Recognition of a PadR family regulator by a small helical binder

A tyrosine stood exposed on one helix of the target, close to two prolines and a glycine, forming a largely nonpolar patch with charged residues around it. The target was a PadR family transcriptional regulator from an unclassified Brevundimonas, possibly one domain of the protein, and its partner was a 64-residue minibinder. All structures and binding effects described here were computed estimates that would need confirming by experiment.

Target sequence: MFGGRGGPGRRMFGPGDLRIVALALIEKEPRHGYDLIKAIETMFGGAYAPSPGVVYPTLSMLADEGLIAGIEDAAGKRIFSLTEAGQTWLDENRTAVDGVMQRMALAARLISGEQTPDVVKEALHTLRQAVIMKPGDWSDPETAKVVEALMKAVREISGQ

Starting binder: PSISEGIKSEADFFAVLARFARENGVSPEIIAGLLSGNDDDKEDALEEFAETYPDLYEDFMAQL

That tyrosine was the target's Y56. In the starting model, the binder's S4, I7, M61 and L64 lay against it, while the binder's F13 covered the target's P52 and G53. Each trial altered the baseline, meaning the best design up to that point.

The first trial combined E47I in the binder's third helix with E58Q in its fourth, and predicted affinity fell sharply. E47 had made no steady contact, whereas E58 had rested on the target's Y34 and hydrogen-bonded to it. The variant could not be placed with confidence. Both changes removed a negative charge, which might have mattered against a site rich in basic residues, but their effects could not be separated.

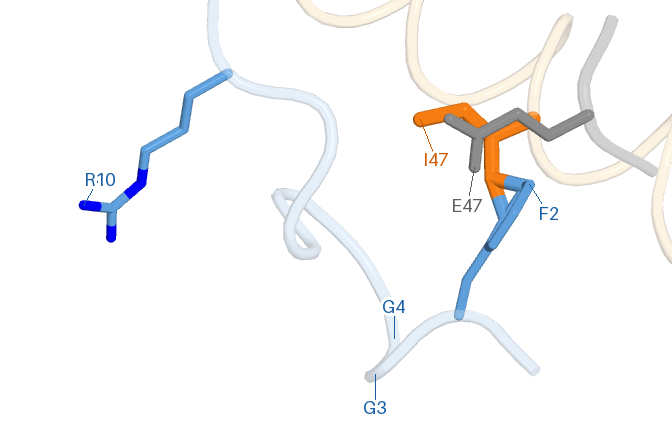
E47I is shown near the target's F2, G3, G4 and R10, with the old side chain gray, the new one orange and target residues blue. In every panel, a dashed line is a polar contact in that particular model; the description keeps to bonds found in a majority of the models.

With L46W in the third helix and A62I in the fourth, the design was predicted to bind more weakly. The tryptophan kept leucine's contact with the target's P52 and reached S51, and the isoleucine leaned on the target's K77, which alanine had only grazed. However, the binder's E43 left the target's R10 and S51 for R5, and its D44 lost a salt bridge to R10. The bulky ring may have displaced these polar partners.

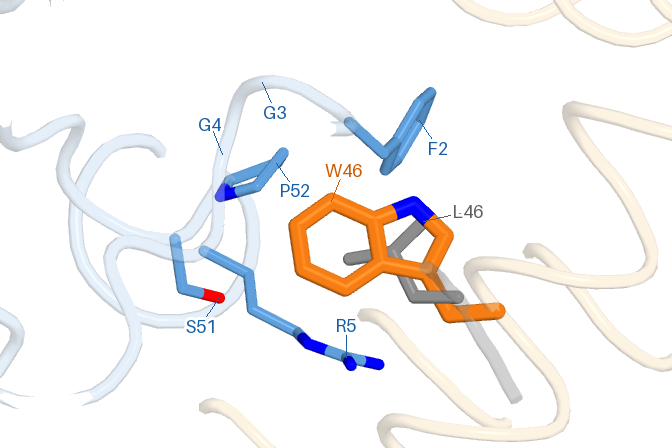
L46W is shown with the target's F2, G4, R5, S51 and P52.

F13E, alone in the first helix, made a far poorer predicted binder. The phenylalanine had lain across the target's P52 and G53, and with glutamate no reliable pose emerged. Proline and glycine offer a ring a close, nonpolar resting place, whereas a carboxylate there would probably shed water without finding a compensating charge.

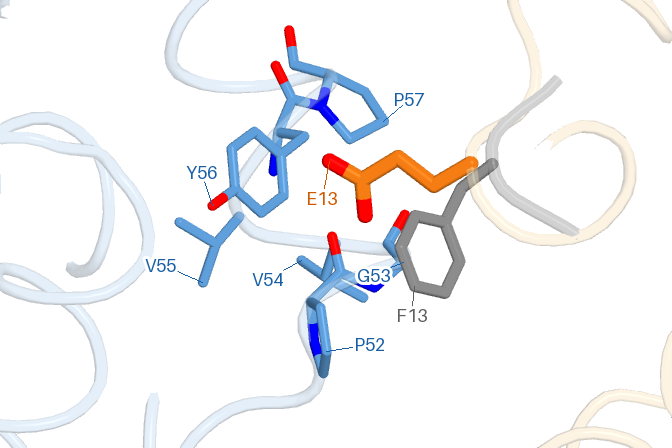
F13E is laid onto the earlier design's pose beside the target's P52, G53, Y56 and P57.

Predicted affinity rose with E10P, near the start of the same helix. Glutamate had touched the target's G53, and proline kept that contact while adding P57. Elsewhere, the binder's D40 gained a salt bridge to the target's R11. A compact nonpolar ring plausibly suited this patch better than an acid, and proline is usually well accommodated in a helix's first turn. The variant became the baseline.

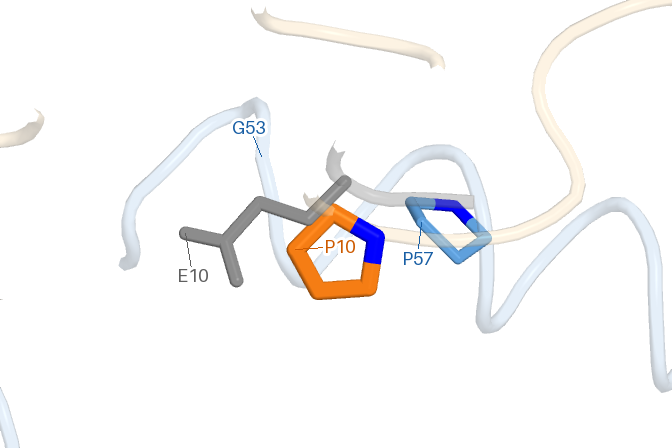
E10P is shown with the target's G53 and P57.

Next came I7A in the opening loop and F14R in the first helix, and the design was expected to be a much weaker binder. I7 had nestled against the target's Y56 and P57, with its backbone hydrogen-bonded to S60, while F14 had only skimmed G53. The model gave no dependable arrangement for the variant. Either the loss of isoleucine's bulk or a new charge beside the nonpolar patch could have been responsible.

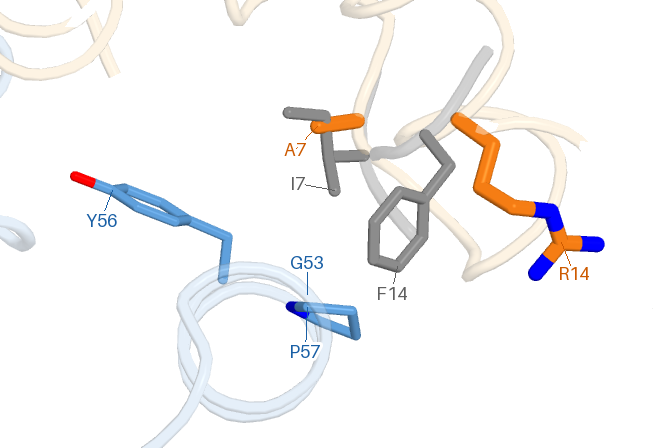
I7A and F14R are laid onto the earlier design's pose near the target's G53, Y56 and P57.

The pairing of A32R in the second helix with A62E in the fourth was predicted to bind more tightly. Position 32 had no lasting contact before or after. At position 62, a glancing contact with the target's K77 became a salt bridge, although the binder's D40 lost its bridge to R11. The new charge pair was the likelier explanation, but neither change was tested alone. Both were carried forward.

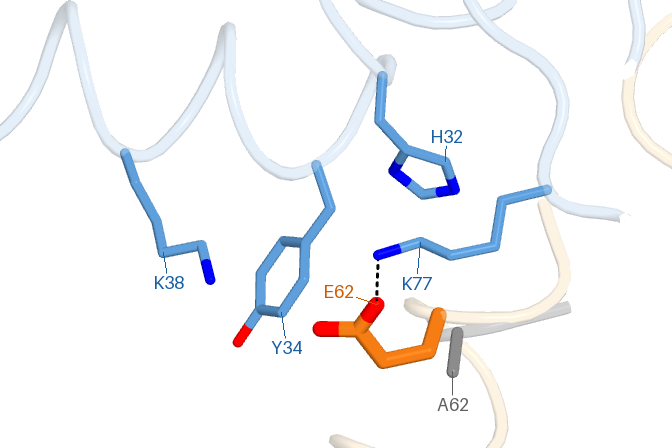
A62E is shown among the target's H32, Y34, K38 and K77.

Y57T, in the binder's fourth helix, was inferior by the score. The tyrosine had lightly brushed the target's F2, Y34 and P52, and threonine settled against F2 alone. The contacts did not readily explain the decline, though the ring might have filled space at the edge of the interface or supported the binder's own fold.

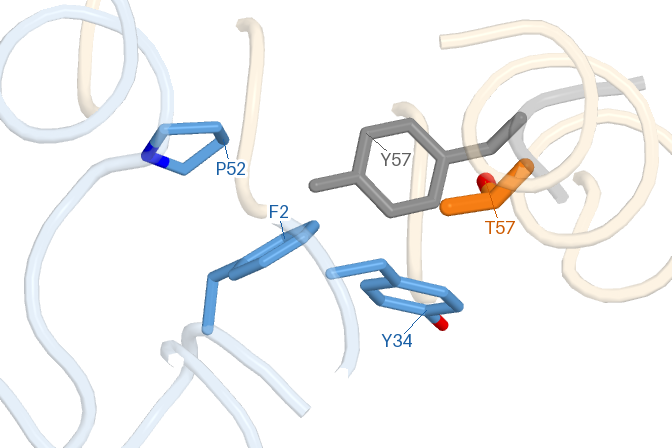
Y57T is shown with the target's F2, Y34 and P52.

When F14S in the first helix accompanied M61Y in the fourth, predicted affinity fell steeply. M61 had fitted among the target's Y34, P52 and Y56, F14 had been marginal to the interface, and the variant had no trustworthy pose. A rigid tyrosine might not fit where flexible methionine did, but removing F14 could also have loosened the binder's core.

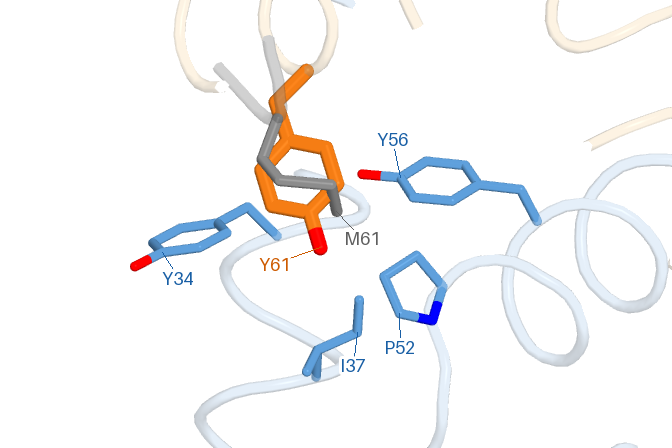
M61Y is shown among the target's Y34, I37, P52 and Y56.

F13L together with L64W, at the binder's C terminus, was predicted to bind far more weakly. In this baseline F13 touched the target's P52, G53 and Y56, and L64 also rested on Y56. No convincing complex was modelled afterward. Shrinking one neighbor of that tyrosine while enlarging another may have spoiled the fit around it.

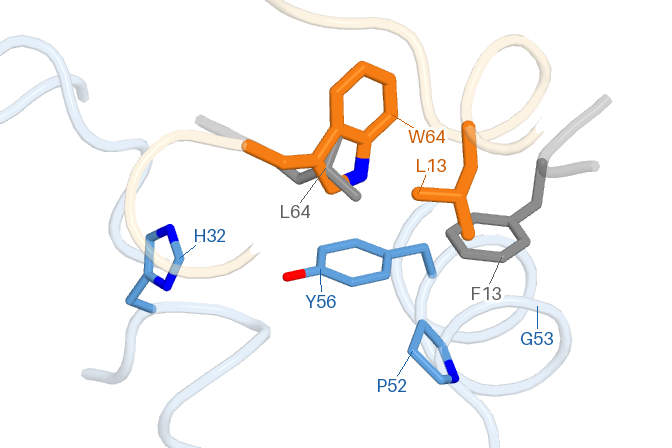
F13L and L64W are shown with the target's H32, P52, G53 and Y56.

Another trial joined F13L to K8H in the opening loop and gave a poorer predicted binder. Leucine still covered the target's P52 and G53 but no longer reached Y56. Histidine touched the target's S60 and replaced lysine's salt bridge to D64 with a hydrogen bond. Either loss could have counted. Since leucine allowed a pose here, L64W probably contributed to the larger decline in the preceding trial.

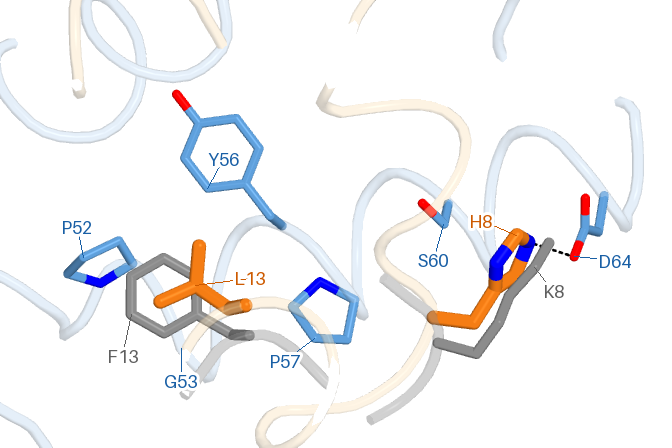
F13L and K8H are shown with the target's P52, G53, Y56, P57, S60 and D64.

The single change E58R lowered predicted affinity. Glutamate had both lain against the target's Y34 and hydrogen-bonded to it, whereas arginine scarcely met the ring. Besides giving up those interactions, the change brought a positive charge toward a region holding the target's K38 and K77, where it may have been repelled.

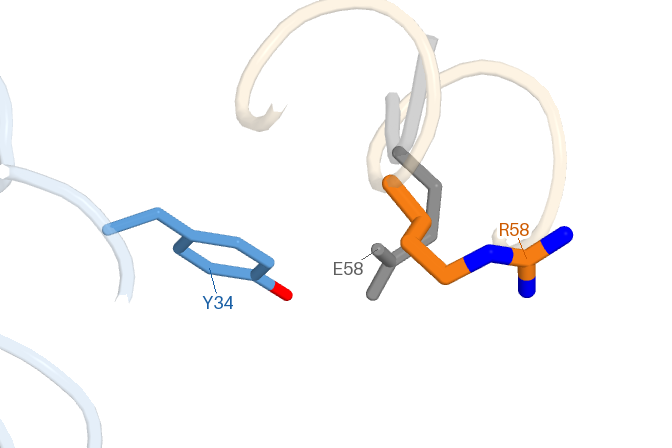
E58R is shown beside the target's Y34.

Y57K was expected to be a weaker binder than the baseline. In place of tyrosine's light contacts, lysine lay against the target's F2 and formed a hydrogen bond to Y34. Two quite different replacements had now made firmer contacts yet scored worse, suggesting that the aromatic ring contributed something, perhaps shape or internal support, that neither supplied.

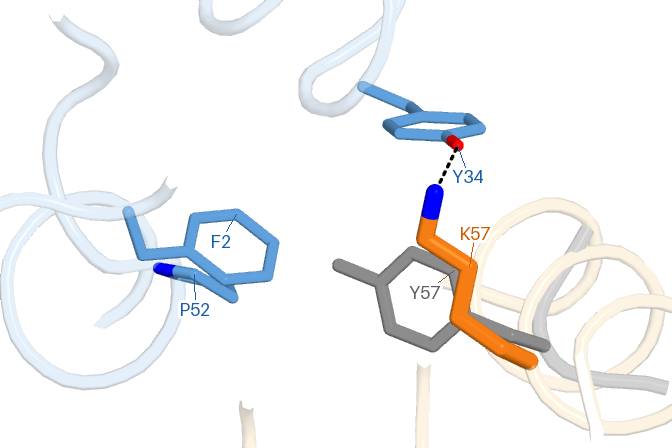
Y57K is shown with the target's F2, Y34 and P52.

S2H and S9T, both in the opening loop, together made a better predicted binder. Serine at position 2 had touched the target's R78 in this baseline, and histidine spanned both R78 and E72 on the target's strands. Threonine, like the serine before it, only grazed G53 and P57. The backbone of the binder's M61 also gained a hydrogen bond to the target's H32. Histidine's broader surface may have helped, though the credit could not be divided. Both changes entered the baseline.

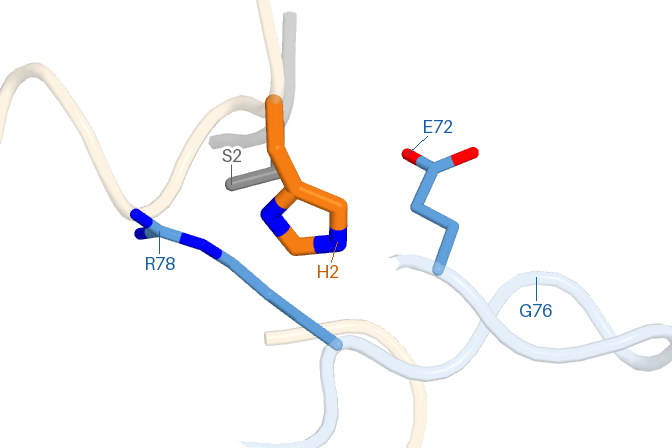
S2H is shown with the target's E72, G76 and R78.

E47D, in the third helix, left predicted affinity essentially unchanged. Glutamate had fleetingly met the target's G4 and R10, and the shorter aspartate had no steady partner. The binder's D40 also lost a backbone hydrogen bond to R10. With the charge preserved, side-chain length seemed to matter little here, and the baseline stayed as it was.

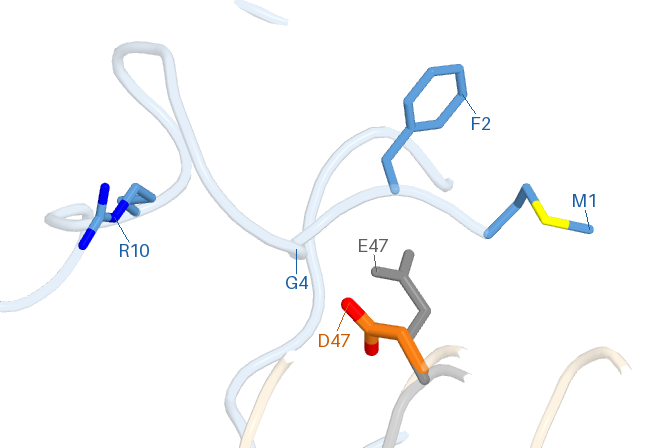
E47D is shown near the target's M1, F2, G4 and R10.

A design carrying K8R and E58P was about level with the baseline by the score. Arginine preserved the salt bridge to the target's D64. Proline gave up the hydrogen bond to the target's Y34 and made only slight contact, while the binder's E62 came to rest on that ring. The bond therefore appeared dispensable in this setting, which favored charge as an explanation for the E58R result. Neither change was kept.

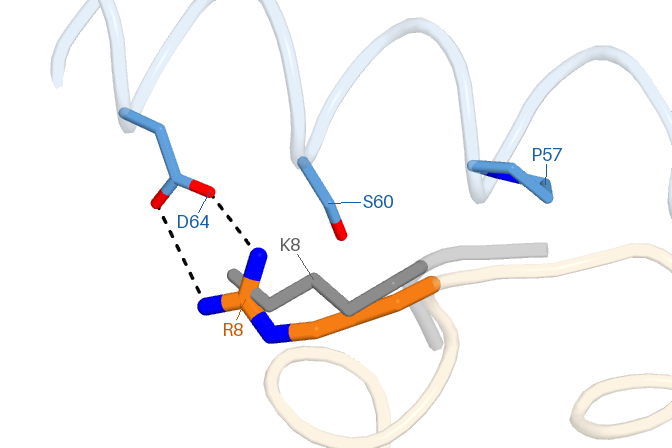
K8R is shown with the target's P57, S60 and D64.

With L46N and E48R, both in the third helix, predicted affinity fell. Asparagine largely lost leucine's hold on the target's P52, and position 48 stayed out of steady contact. The binder's K8, F14 and Y57 gained contacts with the target's S60, G53 and Y34, respectively, but its E5 left R78, and its D40 and D44 lost bonds to R10. A more polar, less acidic helix may have sat less well against the target.

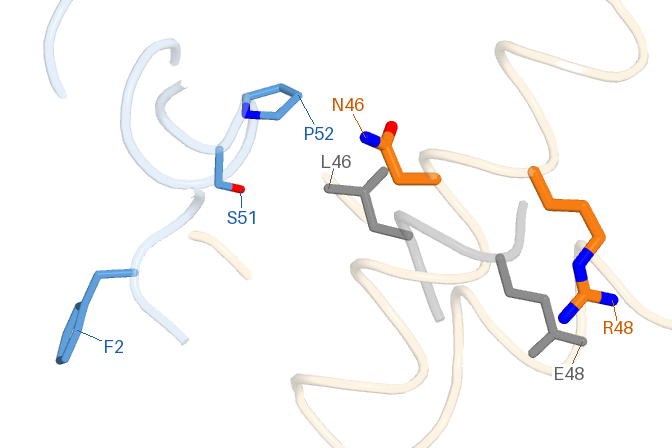
L46N and E48R are shown with the target's F2, S51 and P52.

The best design overall carried S2H, S9T, E10P, A32R and A62E. It was expected to be a much stronger binder than the starting design, and its interface was modelled with confidence.

Final binder: PHISEGIKTPADFFAVLARFARENGVSPEIIRGLLSGNDDDKEDALEEFAETYPDLYEDFMEQL

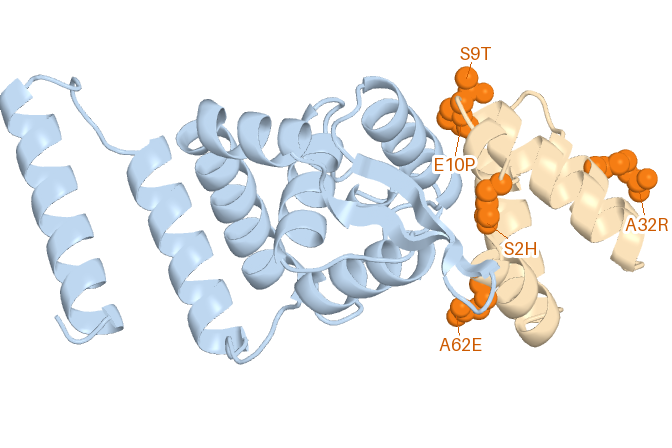
The whole final complex is shown with the target pale blue, the binder pale orange and the side chains that differ from the start as orange spheres.

The predictions favored a closely fitted nonpolar center, with the binder's I7, P10, F13, L46, M61 and L64 covering the target's P52, G53, Y56 and P57. Single changes supported proline at binder position 10, phenylalanine at 13 and tyrosine at 57. The case for medium-sized hydrophobic side chains at 7, 46, 61 and 64 rested on contacts and paired changes, as did that for keeping F14.

Around this center, the predictions favored complementary charges: acids at binder positions 40, 43 and 44 toward the target's R5, R10 and S51, glutamate at 62 toward its K38 and K77, and lysine or arginine at 8 toward its D64. Histidine at binder position 2 suited the target's E72 and R78, and either acid served at 47. The features to avoid were an acid on the nonpolar patch, arginine at 58 and, less certainly, large rings in place of the binder's leucines or methionine. Extra contacts alone did not ensure tighter predicted binding, and both variants that gave up the bridge from the binder's D44 to the target's R10 scored worse.